# Substitutions in a nanobody designed against a DUF1476 domain-containing protein

Target, a DUF1476 domain-containing protein from Alphaproteobacteria: MTTFDKREEGFERKFALDEEQKFKAEARRSKLLGLWVADKLGLSGDAAAAYAKEVVVADLEEAGDADVVRKVTKDLADKGITLPETELRAKMTELYAQAVQEVKAGI

Starting nanobody, numbered sequentially along its chain: QVQLQESGGGLVQAGGSLRLSCAASGSFSDIVAVDWDRQAPGKQRELVATILINGKTNYADSVKGRFTISRDNAKNTVYLQMNSLKPEDTAVYYCNALSLDSNGDLGFYWGQGTQVTVSS

Modelled complex:
Amino acid sequence: MTTFDKREEGFERKFALDEEQKFKAEARRSKLLGLWVADKLGLSGDAAAAYAKEVVVADLEEAGDADVVRKVTKDLADKGITLPETELRAKMTELYAQAVQEVKAGI
Amino acid sequence: QVQLQESGGGLVQAGGSLRLSCAASGSFSDIVAVDWDRQAPGKQRELVATILINGKTNYADSVKGRFTISRDNAKNTVYLQMNSLKPEDTAVYYCNALSLDSNGDLGFYWGQGTQVTVSS
């Protein structure tokens, strides 16, 4: 068990993932989100990878996803792109499901 | 990949200090976060401190003001400086790391732990 498990106690009771898998899926979700946002920001190659790392780091700064939502919304707004929070959260849910499948598949 | 090795644990009197080290082999620049956590006998493992690659740190309330986490990129090492130690700090201390490489591959790594014992 890891100390990261404290962030997901309620979630672990609903799903048959262990706490390591949940942590990996959340980190992977934030990486996938970062790449998706980087494309909207016009970033490619190394710049897109660097942006995805920033999103993963933002996810780690506090429990939950508030820092990630705040960062992505601000970065897009700074480029004149408005992404409604409801649309962002729908995308994050989609990417989390993808991340779970990838973690379970060992990729 | 990354391998983590903790060191610096031992027996110390209450009020004393220890510095724990978490030395990483491999791609240290890919490490985006390092946690120290601890587990006392019969208790759940708890987060003690976190340092992110951007330098941001977080601490458990029970250790704020006494413990300092730091990262030395030249030595590929994360430190936990523990001052004003109390018997309640007695535990096995673990370091954990998350890596993200330039290919987008995530890695999660655990150390083996180092015992800290604080005598009254």

All structures and binding outcomes described here were computed predictions rather than measurements.

1. The binder substitution p.Leu106Pro, in CDR3, lowered predicted affinity relative to the starting design, which served as the baseline. Leu106 had rested against Arg28 on a target helix, whereas the variant could not be placed reliably on the target. Proline has a shorter reach and restricts the backbone, so it may have both removed this contact and distorted the loop.

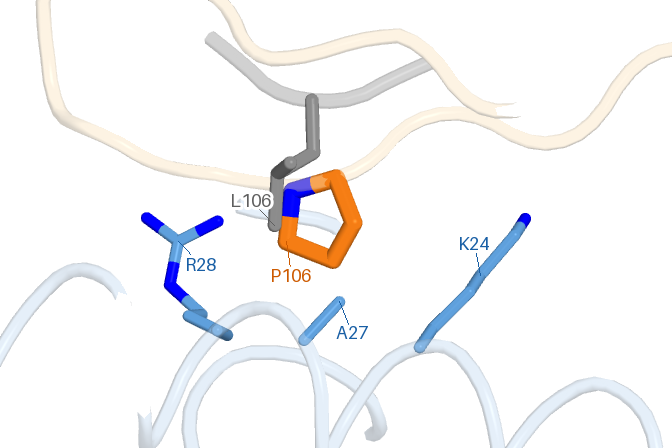
The p.Leu106Pro variant laid onto the earlier pose beside target Lys24, Ala27 and Arg28, with the old side chain gray, the new one orange and target residues blue. Dashes in these pictures mark polar contacts in a single prediction; only those that persist from model to model count as bonds in the text.

2. In CDR1, p.Val32Pro was computed to be unfavorable. Val32 had packed against target Lys53, whose long aliphatic stem offers a surface for a small hydrophobic group. No dependable binding arrangement emerged with proline, possibly because its ring imposed an unsuitable backbone shape.

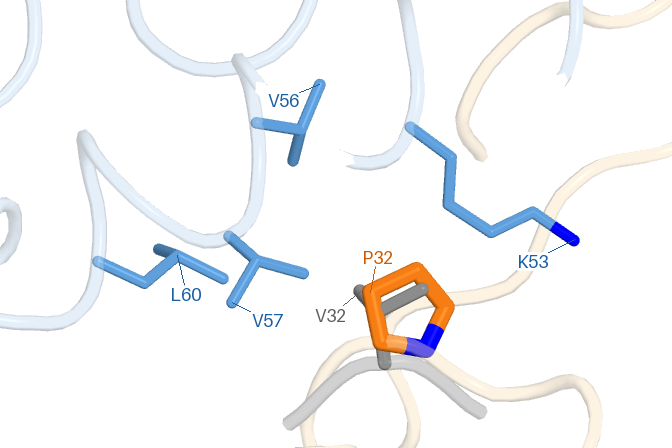
The p.Val32Pro site with target Lys53, Val56, Val57 and Leu60.

3. Combining p.Asn58Gly in CDR2 with p.Asn96Gly in CDR3 left predicted affinity about the same. Position 58 exchanged a marginal contact with target Glu61 for one with Thr2, and position 96 had no consistent partner before or after. The binder shifted, bringing its Leu47 and Ala60 against target Phe4, but the added flexibility of two glycines may have offset any gain. Neither substitution was kept.

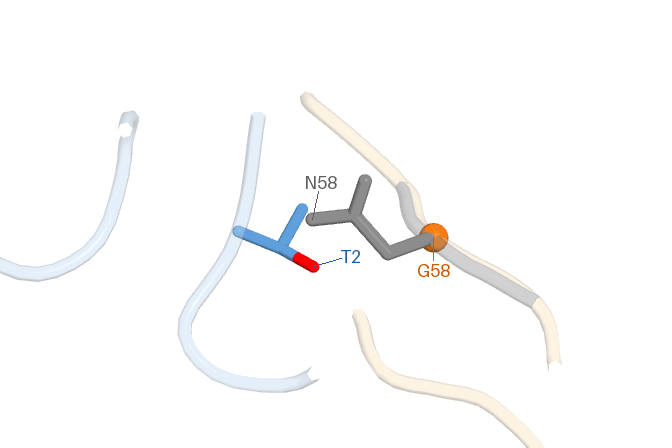
The p.Asn58Gly site near target Thr2, with the old binder laid onto the new pose.

4. The CDR2 substitution p.Leu52Ile was predicted to be harmless but offered no advantage, and it was not retained. Like leucine, isoleucine lay against target Leu60 and Glu61. This patch apparently accepted either branching pattern in an aliphatic side chain of this size.

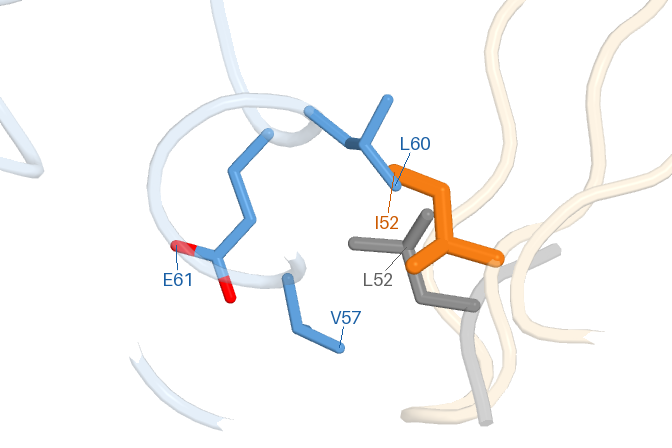
The p.Leu52Ile substitution beside target Val57, Leu60 and Glu61.

5. With p.Leu98Phe in CDR3, predicted affinity fell. Leu98 had made a hydrophobic contact with target Phe23, and the variant had no well-defined position on the target. Although two phenyl rings can pack well together, the larger, more rigid side chain may have fitted this space poorly.

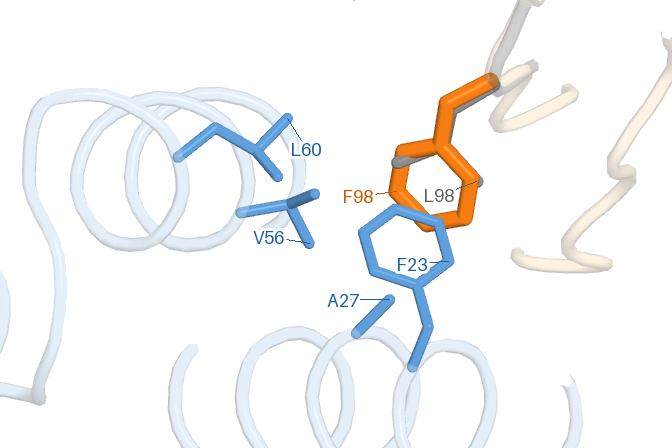
The p.Leu98Phe variant laid onto the earlier pose, with target Phe23, Ala27, Val56 and Leu60.

6. The substitution p.Leu52His in CDR2 was predicted to be harmful. Leucine's packing against target Leu60 and Glu61 gave way to a complex too uncertain to interpret. Since isoleucine had been tolerated, a flat, polar ring was probably a poor replacement for an aliphatic group, even with a glutamate nearby as a potential partner.

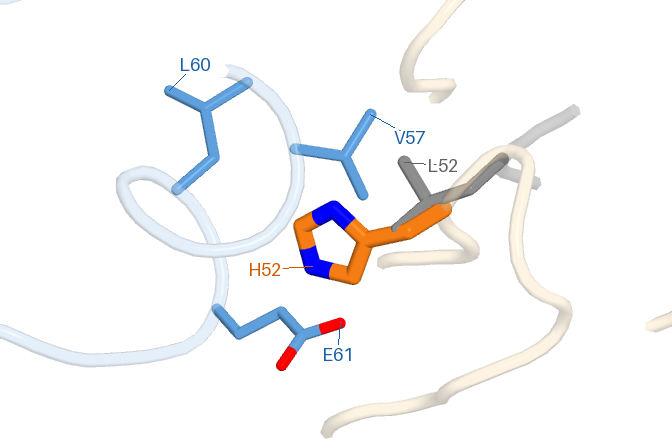
The p.Leu52His site with target Val57, Leu60 and Glu61.

7. With p.Asp35Ser in CDR1, predicted affinity rose. Asp35 had made no persistent contact, and Ser35 only grazed target Thr3 and Arg7. The binder shifted, however, and its framework residue Leu47 settled against target Phe4 and Arg7. The benefit was plausibly indirect: removing a carboxylate, which is costly to shield from water, may have let the target's N-terminal segment approach. This variant became the baseline.

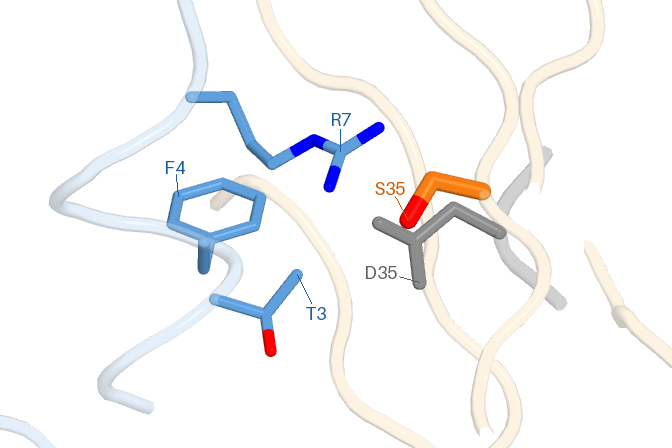
The p.Asp35Ser substitution near target Thr3, Phe4 and Arg7.

8. In CDR2, p.Ile53Leu was computed to be neutral against the new baseline and was not kept. Ile53 had brushed target Val57, and leucine made similarly faint contact with target Lys53 and Val57. Neither isomer seemed buried enough for its shape to matter.

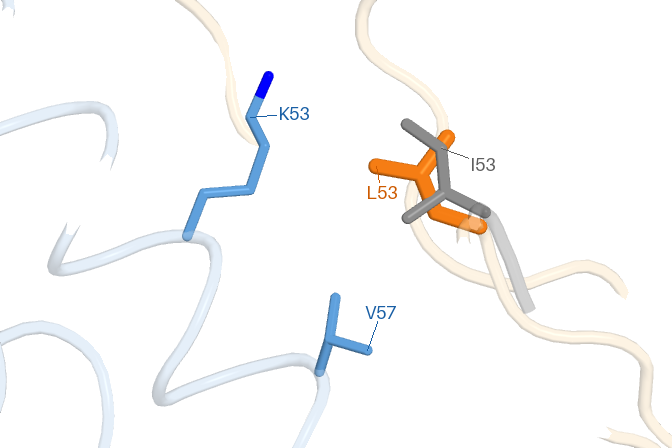
The p.Ile53Leu site with target Lys53 and Val57.

9. When p.Asn54Tyr in CDR2 was paired with p.Leu98Phe in CDR3, predicted affinity decreased. Position 54 traded a hydrogen bond to target Glu61 for packing against Val57, while Phe98 kept the contact with target Phe23 and also reached Ala27. The lost hydrogen bond may have mattered, but Phe98 alone had been unfavorable on the earlier baseline, so the decrease could not be assigned to tyrosine.

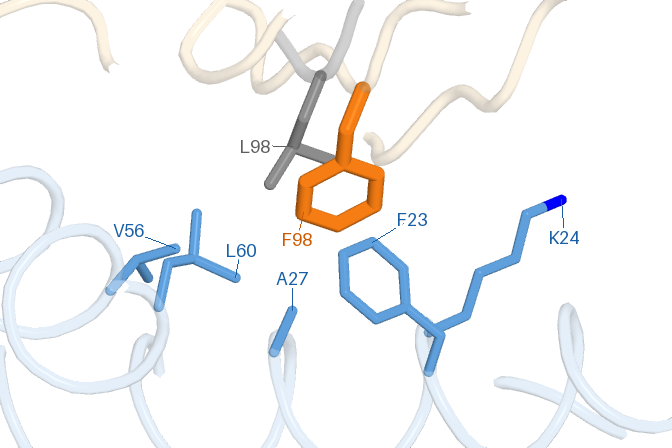
The p.Leu98Phe substitution among target Phe23, Lys24, Ala27, Val56 and Leu60.

10. The CDR3 substitution p.Phe108Ala was computed to be unfavorable. Phe108 had leaned on target Phe23, whereas alanine only skimmed target Glu20 and Lys24. As the binder moved, its Ile53 gained packing against target Val57, but Leu47 lost target Arg7 and Leu100 lost target Lys31. The aromatic ring thus appeared to help orient the wider interface.

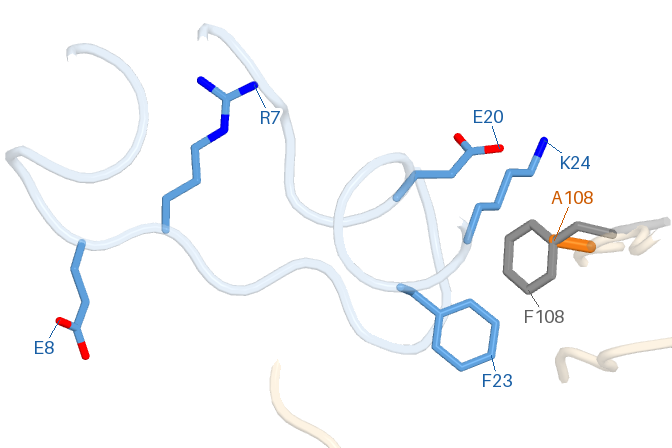
The p.Phe108Ala site with target Arg7, Glu8, Glu20, Phe23 and Lys24.

11. Together, p.Leu98Met and p.Gly104Tyr, both in CDR3, were predicted to be harmful. Methionine preserved the packing against target Phe23. Tyr104 retained glycine's backbone hydrogen bond to target Lys31 and added packing against Lys31 and Ala49. These contacts did not explain the decline, and neither substitution was examined alone.

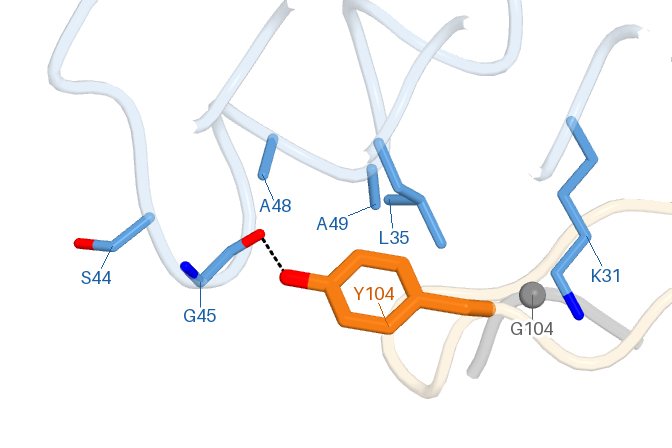
The p.Gly104Tyr substitution with nearby target residues, including Lys31, Leu35 and Ala49.

12. With p.Asn54Met in CDR2 and p.Leu100Tyr in CDR3, predicted affinity fell sharply. In the baseline, Asn54 had hydrogen-bonded to target Glu61, and Leu100 had nestled among target Lys31, Lys53 and Val56. The variant yielded no credible complex. Methionine could not donate that hydrogen bond, and tyrosine may have been too bulky for the leucine site, but their effects were not separable.

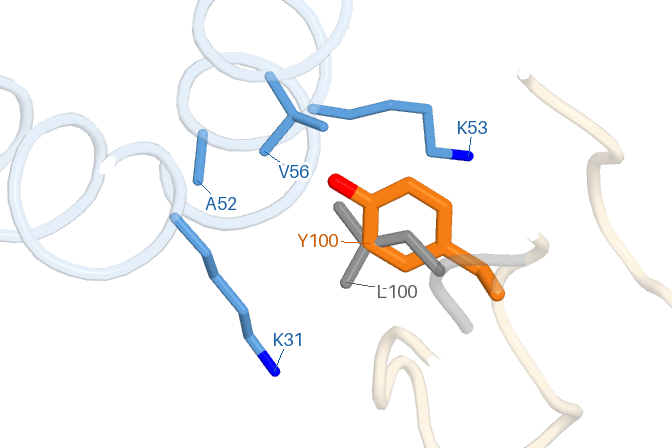
The p.Leu100Tyr site with target Lys31, Ala52, Lys53 and Val56.

13. Introducing p.Ser29Trp into CDR1 left predicted affinity essentially unchanged, and serine was retained. A backbone hydrogen bond from Ser29 to target Lys53 was replaced by a glancing contact with the same residue. Tolerance of so large a side chain suggested that this position faced mostly toward solvent.

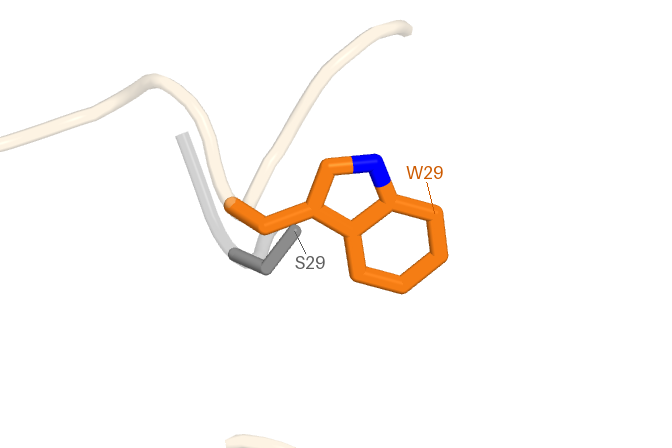
The p.Ser29Trp substitution, with no target residue close enough to be drawn.

14. The substitution p.Leu100Glu in CDR3 decreased predicted affinity. Glutamate formed a salt bridge with target Lys53 in place of leucine's packing against Lys31, Lys53 and Val56. In the shifted complex, binder Asp105 paired with target Lys31, binder Leu106 moved from target Ala27 to Lys31 and Val56, and binder Leu47 lost target Phe4 and Arg7. The new charge pairs apparently did not repay the lost packing, suggesting that the lysines served position 100 better as hydrocarbon surfaces than as charges.

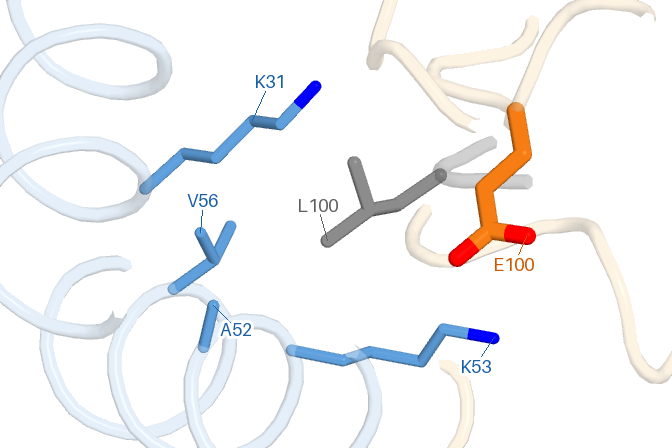
The p.Leu100Glu substitution among target Lys31, Ala52, Lys53 and Val56.

15. In CDR1, p.Asp30Leu was computed to be strongly unfavorable. Asp30 had made only slight contact with target Lys53, yet the variant's placement became uncertain. So light a contact did not account for the size of the effect. Aspartate may have supported the loop's shape or provided longer-range attraction to the lysine.

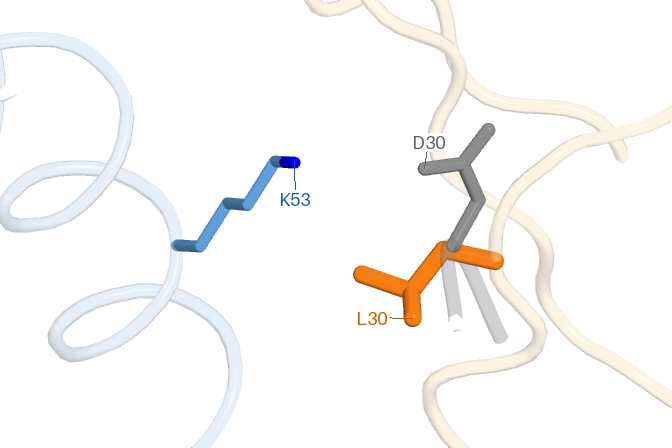
The p.Asp30Leu site beside target Lys53.

16. The combination of p.Ala33Gln in CDR1 and p.Asn54Thr in CDR2 was predicted to be helpful. Gln33 kept alanine's faint contact with target Leu60 and also brushed Phe23. Thr54 lacked asparagine's hydrogen bond to target Glu61, only grazing it and Val57. Elsewhere, binder Lys56 gained a hydrogen bond to the backbone of target Glu61, and binder Leu106 gained packing against target Lys31. These adjustments may have supplied the benefit, which could not be credited to either substitution alone. Both entered the baseline, joining Ser35.

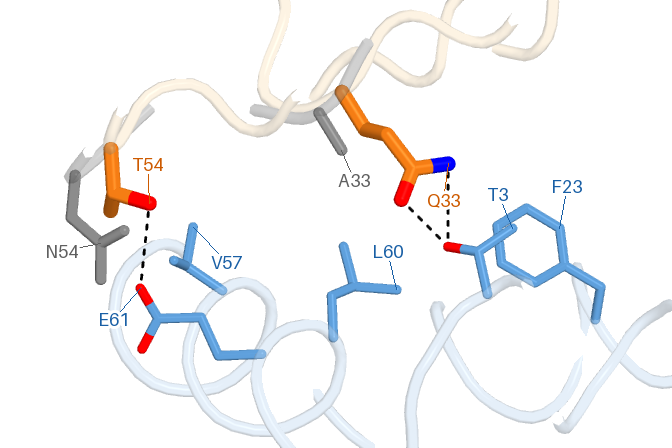
The p.Asn54Thr and p.Ala33Gln substitutions with target Thr3, Phe23, Val57, Leu60 and Glu61.

17. With p.Gly104Ala in CDR3, predicted affinity rose sharply. The backbone hydrogen bond to target Lys31 persisted, and the added methyl group fitted against target Leu35 and Ala49. Alanine probably filled a small hydrophobic recess, and it may also have reduced the loop's flexibility. The substitution was carried into the baseline.

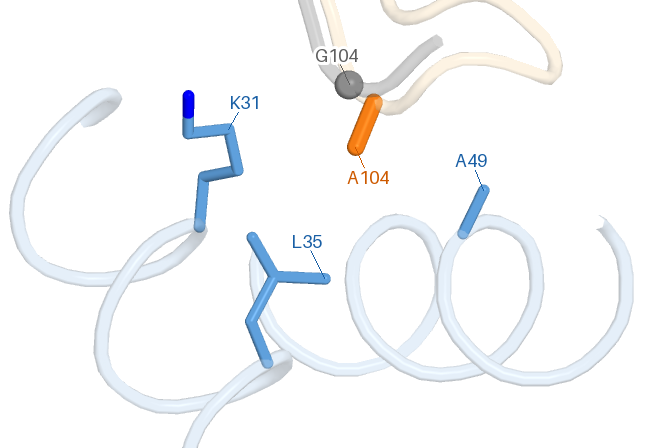
The p.Gly104Ala site with target Lys31, Leu35 and Ala49.

18. Pairing p.Leu52Tyr in CDR2 with p.Ala104Glu in CDR3 produced a large decrease in predicted affinity. Tyr52 still packed against target Leu60 and Glu61 and added a hydrogen bond to the Leu60 backbone, while Glu104 kept alanine's contacts with target Lys31, Leu35 and Ala49. Binder Gln33, Ile53 and Thr54 gained packing against target Phe23, Val57 and Glu61, respectively, and binder Leu98 lost target Ala27. The contacts alone did not explain so large a loss. A charge beside the hydrophobic recess, a bulky ring at position 52, or both could have been responsible.

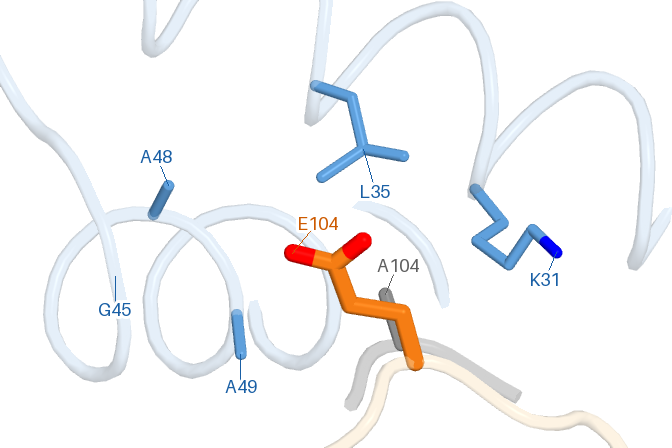
The p.Ala104Glu substitution near target Lys31, Leu35, Gly45, Ala48 and Ala49.

The best design overall was variant 17, which carried p.Ala33Gln, p.Asp35Ser, p.Asn54Thr and p.Gly104Ala. Its predicted affinity was far above that of the starting nanobody, and its interface was modelled with confidence.

Final sequence: QVQLQESGGGLVQAGGSLRLSCAASGSFSDIVQVSWDRQAPGKQRELVATILITGKTNYADSVKGRFTISRDNAKNTVYLQMNSLKPEDTAVYYCNALSLDSNADLGFYWGQGTQVTVSS

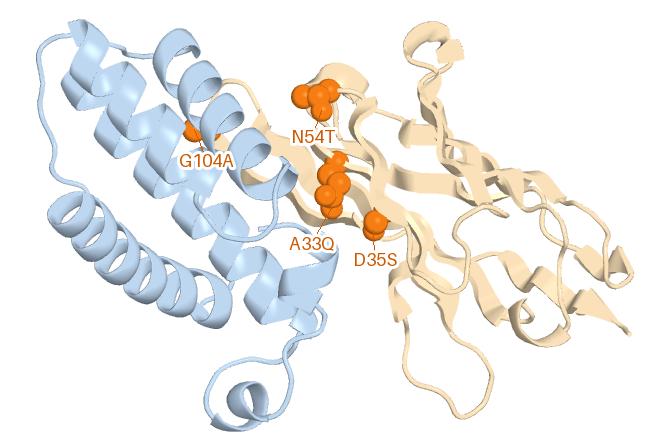
The whole final complex, with the target pale blue, the binder pale orange and the side chains that differ from the start as orange spheres.

Against this target, the predictions favored a hydrophobic CDR3 closely fitted to the helices. In the final model, binder Leu98 lay against target Phe23 and Ala27, Leu100 against Lys31 and Lys53, Leu106 against Ala27, Arg28 and Lys31, and Phe108 against Glu20, Phe23 and Lys24. These leucines and the aromatic ring were preferred in every comparison made. At binder position 104, alanine gave the largest predicted gain, reaching target Leu35 and Ala49 while preserving the backbone hydrogen bond to Lys31.

Around this core, the predictions favored valine at binder position 32, leucine or isoleucine at 52, aspartate at 30, a small neutral serine at 35, and Gln33 together with Thr54. In the final model, Gln33 hydrogen-bonded to target Thr3, and binder Thr54 and Lys56 to target Glu61. The framework also took part: Leu47 packed against target Thr3, Phe4 and Arg7, while Asp37 and Arg45 formed salt bridges with target Arg7 and Glu20, respectively.

The predictions disfavored proline at binder positions 32 and 106, leucine at 30, histidine at 52, phenylalanine at 98, glutamate at 100 and alanine at 108. Variants with tyrosine at 52, 54, 100 or 104, or glutamate at 104, also fared worse, although each carried a second substitution. Overall, modest changes that preserved hydrophobic packing were favored over adding rings or charges within the interface.